# Fitting a nanobody to a LUD domain-containing protein

The site on this bacterial LUD domain-containing protein posed a mixed chemical problem. Its helices, strands and loops put aromatic and aliphatic side chains beside charged ones and exposed backbone, so a binder had to bury greasy surface without stranding polar groups. Nothing here was measured; all structures and binding effects were computed.

Target: MVGFWNQLFGRKKNNPDTGANSPYLPEKKNDVEIIFAEKFTQKGGKFIYSEDVKSTDDFFKLILEENHWSSQDVLCFDPQLIQRFGLEPSADSIDPQKFKALLISCEYLIANKGTVLICHHQLKDFKLETLPDFFIVFSGLDNFVNDVSEGMSQLKKKYADHLPNNITTLNVKNSKDEKDFLSYGNSAKNLYLVLQEH

Starting nanobody: EVQLVESGGGLVQPGGSLRLSCAASGFTFSSAIMSWVRQAPGKGLEWVATISWLKALTDYVDSVKGRFTISRDNAKKSLYLQMNSLRAEDTAVYYCAKHHPVAEEIQSRGQGTLVTVSS

The predicted pose of the binder on its target:
């Protein structure tokens, strides 16, 4: 096998099984990760688990190819992500409408809603409705929380007395089931989530 | 409720071709990882092929590489398996399956479609 499952599911490599007749059942991931992935993909989010840096770079290229984008179509405000993914540095005057996608990190991944907690660290001073329709969210595995209350508690611990501005949740654009109060007034986005194992 | 309905099975001679289809409903198809699995008479289930929501990301069991092609049409919520150069050992009930987003576990499968490769 060429490692397809290793790229999607980390170190575990198993034959697909049915659960009905298989002598082997794979061990489940962390419950919060499983719940998030189920909710996020149910809402139409595009979820990728990446084993390492090389696989993440390959997945990023595949996302661009699928959409017929070049690296010049991707906006990013984070210098570390710009360097990591070989993106063009932003000009002094940025018009987000010229770009097809925004690449961001996140603060937390909210499992019970399948949403992404973000703040001005990700969006700077831009409003969601002025940013591109597609977001590519890059995260490690340490950012999962069960709900928004845990996310806010962890955020307060992370930044002590200096909470970031403009805390909100990012929702998948095709979510028809409900709207979160934290995402009220914000545009939903087409979301790719790339998780990299550390 | 997740529903997966396979079709396109039948009797075919060795060396022949068949195209299997699977109609999906009850979940967001375009975000799902999908597979074909098969069960030969008197044997357990065998994984055949998998396709991600990134359509270029596919994988196959070695015994079908170069002969079978998995594909999907997200607008039609359909999964396909093109089977060429069929052999007697390909005789099985073929199942369309939906995977868990982060585990290799199959969450749902259809009732299957029978492929018989025989003179």
């Amino acid at each position: 096998m060429v490692g397809f499952w290793n790229q999607l599911f980390g170190r575990k490599k198993n034959n697909p099984d049915t659960g009905a007749n298989s002598p082997y059942l794979p061990e489940k991931k962390n419950d919060v990760e499983i719940i998030f992935a189920e909710k996020f993909t149910q809402k139409g989010g595009k979820f990728i688990y990446s084993e390492d840096v090389k696989s993440t770079d390959d997945f990023f290229k595949l996302i661009l190819e699928e959409n017929h984008w070049s690296s010049q179509d991707v906006l990013c405000f984070d210098p570390q992500l710009i360097q990591r993914f070989g993106l063009e540095p932003s000009a002094d005057s940025i018009d987000p409408q010229k770009f097809k996608a925004l690449l961001i990190s996140c603060e937390y991944l909210i499992a019970n809603k399948g949403t992404v907690l973000i703040c001005h660290h990700q969006l700077k001073d831009f409003k969601l409705e002025t940013l591109p329709d597609f977001f590519i969210v890059f995260s490690g595995l340490d950012n999962f929380v069960n709900d928004v209350s845990e996310g806010m508690s962890q955020l307060k611990k992370k930044y002590a007395d200096h909470l970031p501005n403009n805390i909100t949740t990012l929702n998948v654009k095709n979510s028809k089931d409900e709207k979160d109060f934290l995402s009220y007034g914000n545009s939903a986005k087409n979301l790719y989530l790339v998780l990299q194992e550390h | 409720e997740v529903q997966l309905v396979e079709s396109g099975g039948g009797l075919v001679q060795p060396g022949g071709s068949l195209r299997l289809s699977c109609a999906a409903s009850g979940f967001t198809f375009s975000s799902a990882i999908m597979s074909w699995v098969r069960q030969a008479p008197g044997k357990g289930l065998e994984w055949v092929a998998t396709i991600s929501w990134l359509k270029a990301l596919t994988d196959y069991v070695d015994s079908v590489k170069g002969r079978f092609t998995i594909s999907r049409d997200n607008a039609k919520k359909s999964l396909y398996l093109q089977m060429n150069s069929l052999r007697a050992e390909d005789t099985a009930v073929y199942y369309c399956a939906k995977h868990h987003p982060v585990a290799e576990e199959i969450q749902s499968r259809g009732q299957g479609t029978l492929v018989t490769v025989s003179s």

Numbering ran sequentially along each chain, without an antibody scheme. Each mutant was compared with the template, meaning the best design up to that point.

## V to D at position 102

Introduced into the starting template, this CDR3 substitution produced a loss in predicted binding. The valine had rested against target A37 and F47, whereas the mutant could not be placed reliably. Burying a carboxylate against those nonpolar groups was probably too costly.

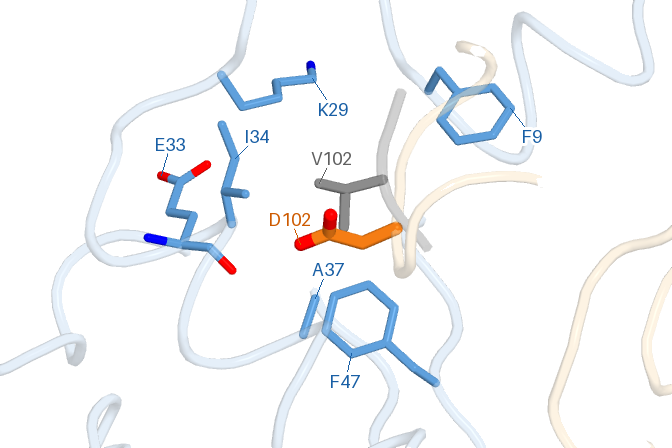
V to D at position 102, laid onto the template's pose, with the old side chain gray, the new one orange and target residues, including A37 and F47, blue. Throughout, dashed lines are the polar contacts of just the one model drawn; the description keeps to bonds found in a majority of the models.

## V to L at position 102

The binder bearing leucine here was predicted to engage the target far more tightly than the template did. It settled into a different pose, keeping target F47 and trading A37 for E33, I34 and Y49. The longer hydrophobic side chain apparently filled the space between helix and strand better, outweighing contacts lost by binder W47 and L57. This mutant became the template.

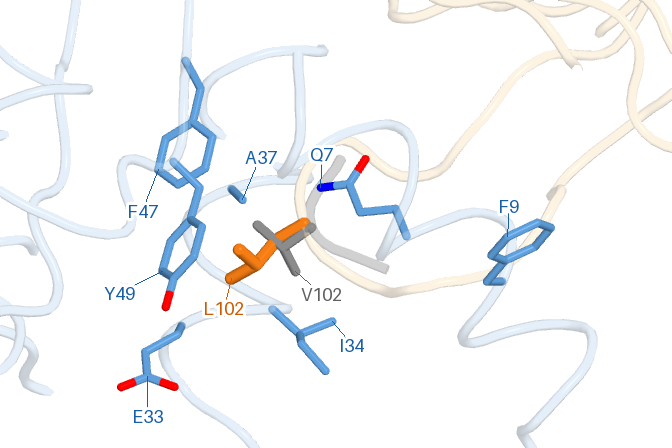
V to L at position 102, among target E33, I34, F47 and Y49.

## L to Q at position 57, L to D at 102, I to Y at 106

With these three substitutions, predicted binding went down sharply, and no dependable pose emerged. Binder L57 had lain against target M1, F4, F59 and L62, while binder I106 had no stable partner. Two hydrophobic contacts thus turned polar at once. Aspartate at 102 was suspect from its earlier showing, but the blame could not be apportioned.

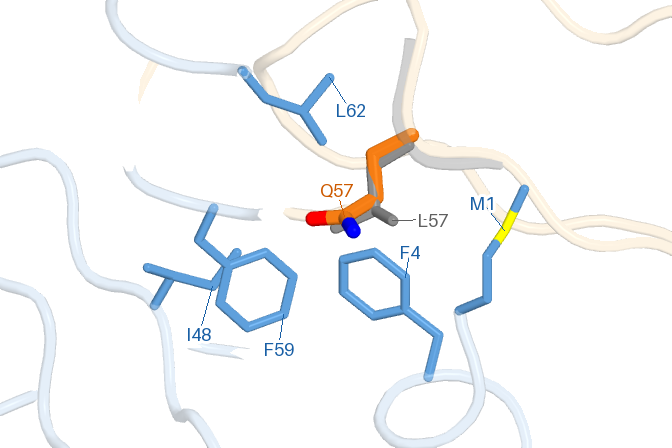
L to Q at position 57, laid onto the template's pose near target F4, F59 and L62.

## L to S at position 102

The serine mutant was one to drop, with far worse modelled binding. The pose moved, and of the leucine's target partners only F47 remained. A small hydroxyl side chain presumably left the hydrophobic patch underfilled.

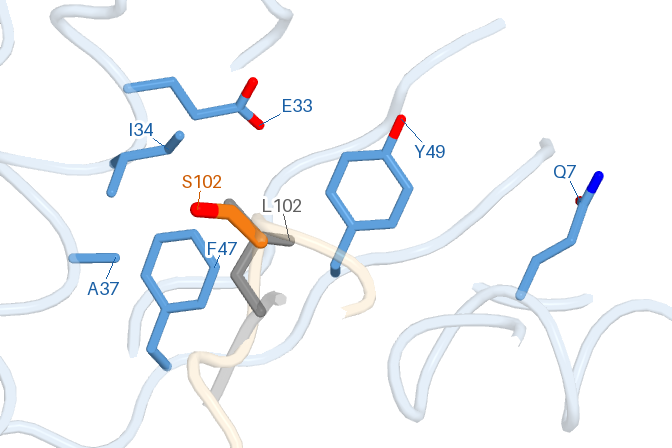
L to S at position 102, with target I34, F47 and Y49.

## S to Q at position 31

Placed in the template's CDR1, glutamine produced a large loss in predicted binding. The serine had hydrogen-bonded to the backbone of target G44 and G45, and the mutant found no convincing pose. Glutamine was likely too long for so close an approach.

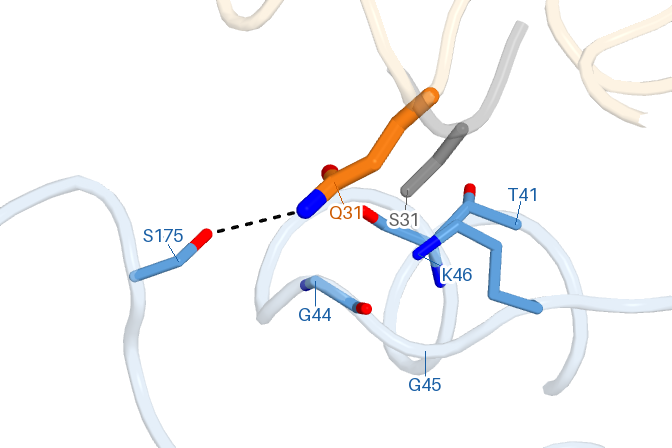
S to Q at position 31, beside target G44 and G45.

## E to G at position 104

The binder carrying glycine at this CDR3 position was predicted to hold the target more tightly than the template did. The glutamate had only grazed target N6, G10 and R11, and the glycine merely brushed L8 and F9. The pose adjusted, however, bringing binder I33 against target L8, so removing the side chain may have let its neighbours seat better. G104 joined L102 in the template.

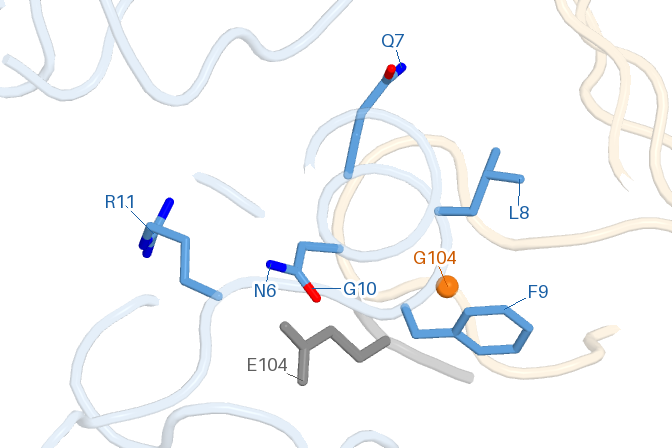
E to G at position 104, alongside target N6 through R11.

## S to Y at position 30

With tyrosine here, computed binding fell steeply. The serine had scarcely reached target K46, whereas the ring lay against both G44 and K46. But the binder shifted, and its S31 lost the hydrogen bond to target G44. The added packing seemed to come at the expense of the neighbouring polar fit.

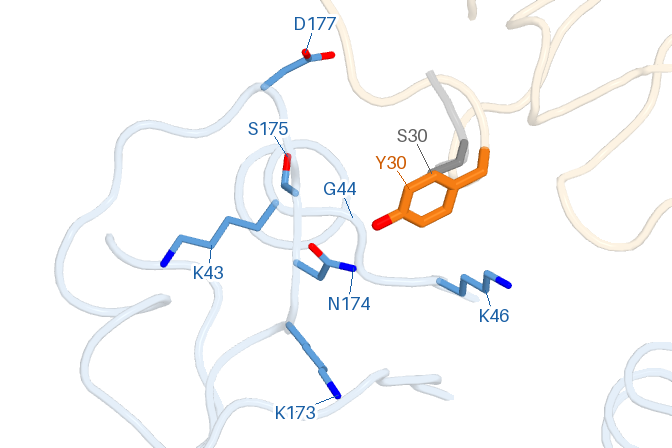
S to Y at position 30, near target G44 and K46.

## L to W at position 54

This CDR2 mutant was discarded, its predicted binding far worse. The leucine had nestled against L62, I63 and E66 on a target helix. With tryptophan there was no trustworthy pose, suggesting that the indole was too bulky despite being hydrophobic.

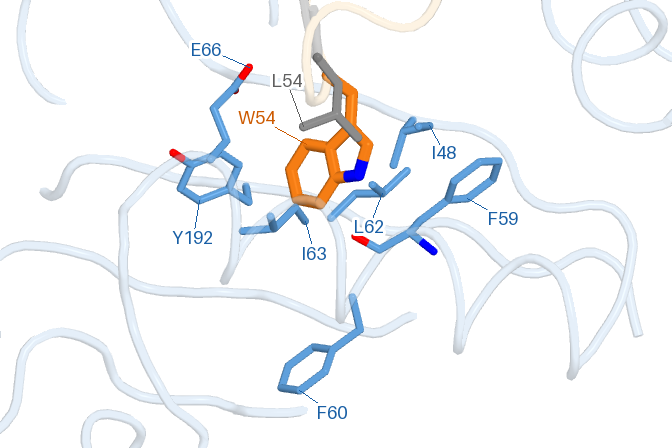
L to W at position 54, laid onto the template's pose by target L62, I63 and E66.

## P to L at position 101

Introduced into the template, leucine at 101 caused a large drop in predicted binding. The proline had sat against target A37, E38 and T41, and the mutant's placement was uncertain. Proline is compact and restrains the backbone, and either property could have helped CDR3 lie along this helix.

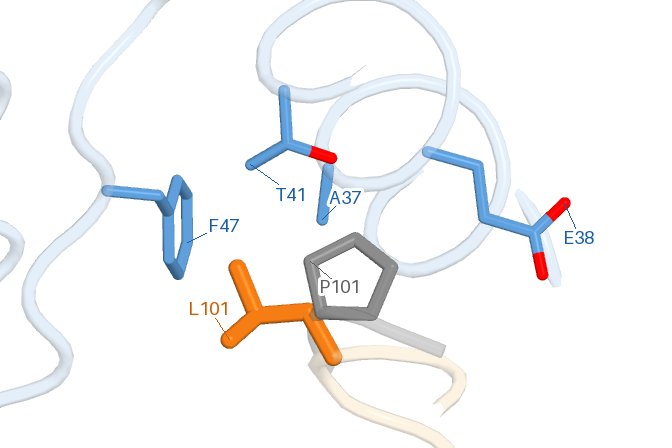
P to L at position 101, with target A37, E38 and T41.

## S to N at position 31

The binder bearing asparagine was expected to engage the target less tightly than the template did. It kept the hydrogen bond to target G45 but exchanged the backbone of G44 for that of T41. Binder T28 and K55 also lost their hydrogen bonds to target Q42 and E66, respectively. Even a modestly larger polar group appeared to disturb the network.

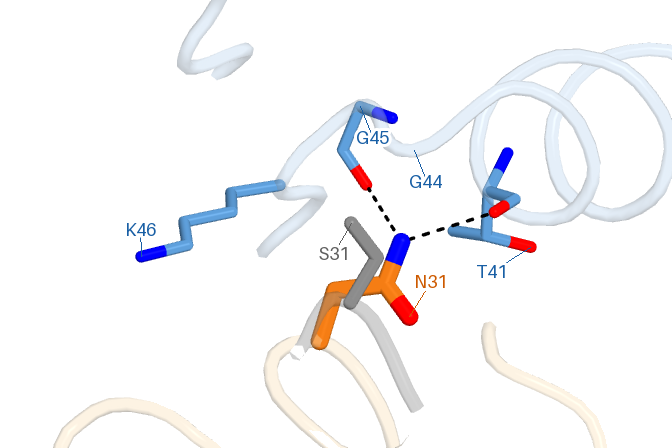
S to N at position 31, among target T41, G44, G45 and K46.

## A to S at position 56

With serine at 56, predicted binding stayed put. Both residues only skimmed target L62, as suited a peripheral position. A new contact between binder W47 and target F9 brought no evident benefit, and the template kept its alanine.

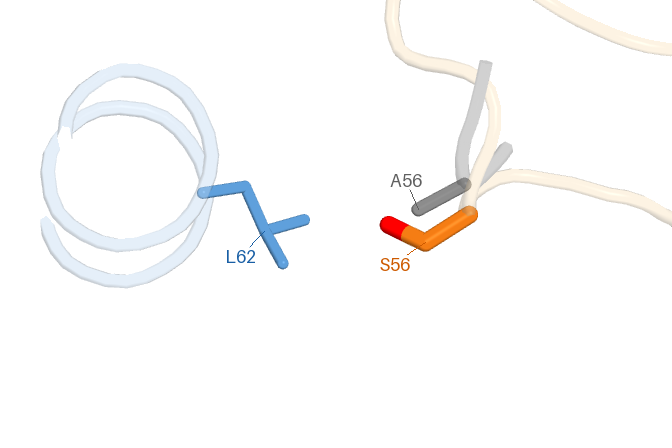
A to S at position 56, beside target L62.

## W to R at position 53

The arginine mutant was dropped for far worse computed binding. The tryptophan had covered target K46, F47, I48 and Y192 while hydrogen-bonding to the F47 backbone. Arginine gave no reliable pose, probably because a flexible cation could not replace a broad ring lying across these strands.

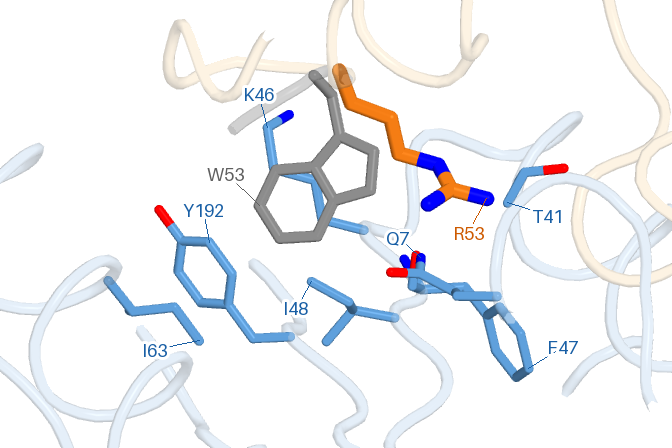
W to R at position 53, laid onto the template's pose by target F47, I48 and Y192.

## T to S at position 28, S to G at 30, L to I at 54

Together, these substitutions produced no net change in predicted binding. Binder position 28 lost its hydrogen bond to target Q42, position 30 remained marginal, and the isoleucine retained only target L62. A new salt bridge from binder K55 to target E66 may have compensated. The template was unchanged.

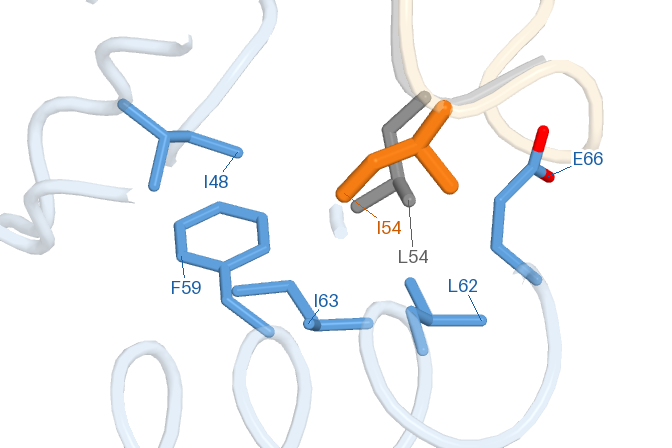
L to I at position 54, with target L62, I63 and E66.

## S to Q at position 31, with G104 present

The binder bearing glutamine was again predicted to engage far less tightly than its template. As before, a pose with serine bonded to target G44 and G45 gave way to an uncertain one. The glycine in CDR3 evidently did nothing to accommodate the longer side chain.

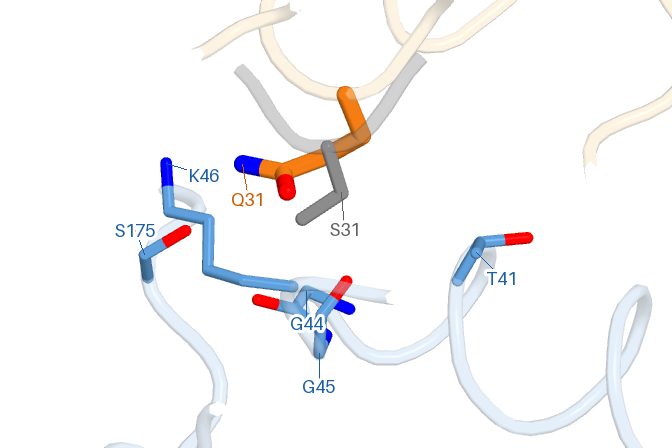
S to Q at position 31, near target G44, G45 and K46.

## S to M at position 52

With methionine here, modelled binding held level. It kept the serine's contact with target F4 and reached I48, while binder W47 met target F9 and the binder's L102 backbone bonded to target Q7. The contacts did not explain the lack of gain, and the substitution was not retained.

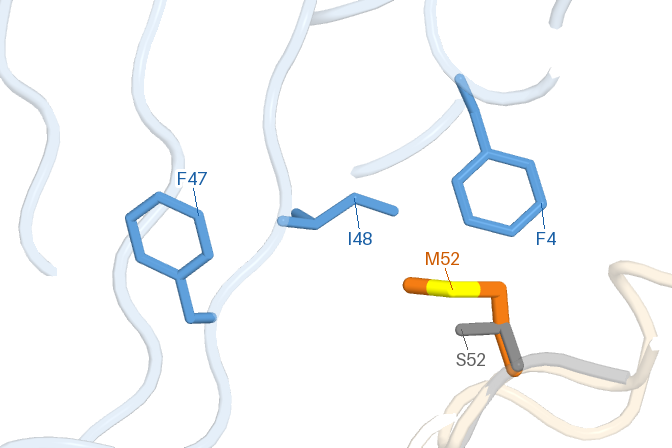
S to M at position 52, with target F4 and I48.

## T to S at position 28, S to G at 30, I to F at 33

This mutant was a keeper, with better predicted binding. Where the isoleucine had met only target L8, the phenylalanine reached L8, F9 and I48 in an altered pose. Binder S28 and G30 made only glancing contacts, and the bond to target Q42 was lost. The ring was the likeliest contributor, though it was never tried alone. All three substitutions entered the template.

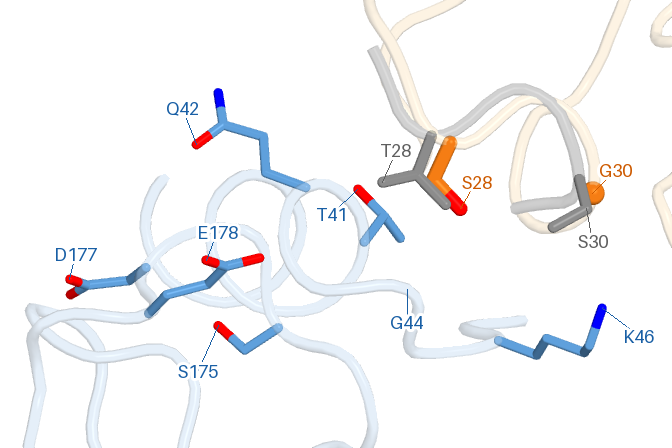
T to S at position 28 and S to G at 30, near target Q42, G44 and K46.

## H to I at position 100

Introduced into that template, isoleucine produced a large loss in predicted binding. The histidine had pressed against target I34 and E38 and hydrogen-bonded to the I34 backbone, whereas isoleucine hardly reached either. The pose moved, and binder L102 lost target I34 as well. New contacts by binder S31 and P101 apparently could not replace the polar anchor.

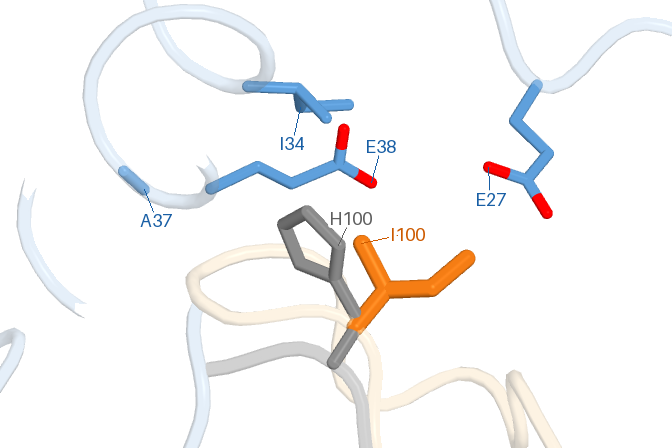
H to I at position 100, beside target I34 and E38.

## The best design and what the target asked for

The best design combined S28, G30, F33, L102 and G104. It had a confidently modelled interface and was predicted to bind far better than the start.

Its sequence: EVQLVESGGGLVQPGGSLRLSCAASGFSFGSAFMSWVRQAPGKGLEWVATISWLKALTDYVDSVKGRFTISRDNAKKSLYLQMNSLRAEDTAVYYCAKHHPLAGEIQSRGQGTLVTVSS

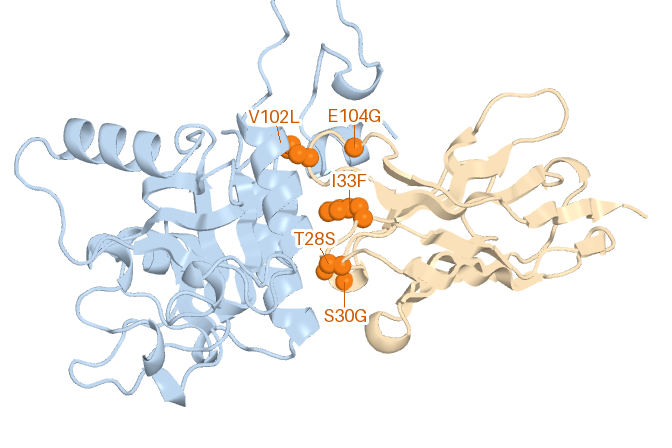
The final complex, with the target pale blue, the binder pale orange and side chains differing from the start as orange spheres.

The predictions favored hydrophobic side chains of fitting size: leucine at binder position 102 against target I34, F47 and Y49, tryptophan at 53 across the strands, and an aliphatic residue at 54 against the helix. Phenylalanine at 33 probably helped, joining binder T50, L57, D59 and H99 over the target's greasy N-terminal segment.

Around that core, they favored hydrogen bonds to target backbone from serine at binder position 31 and histidine at 100, with proline at 101 and glycine at 104. Positions 52 and 56 tolerated the substitutions tried. The predictions argued against aspartate or serine at 102, arginine at 53, extra bulk at 30, 31, 54 or 101, and a nonpolar replacement at 100.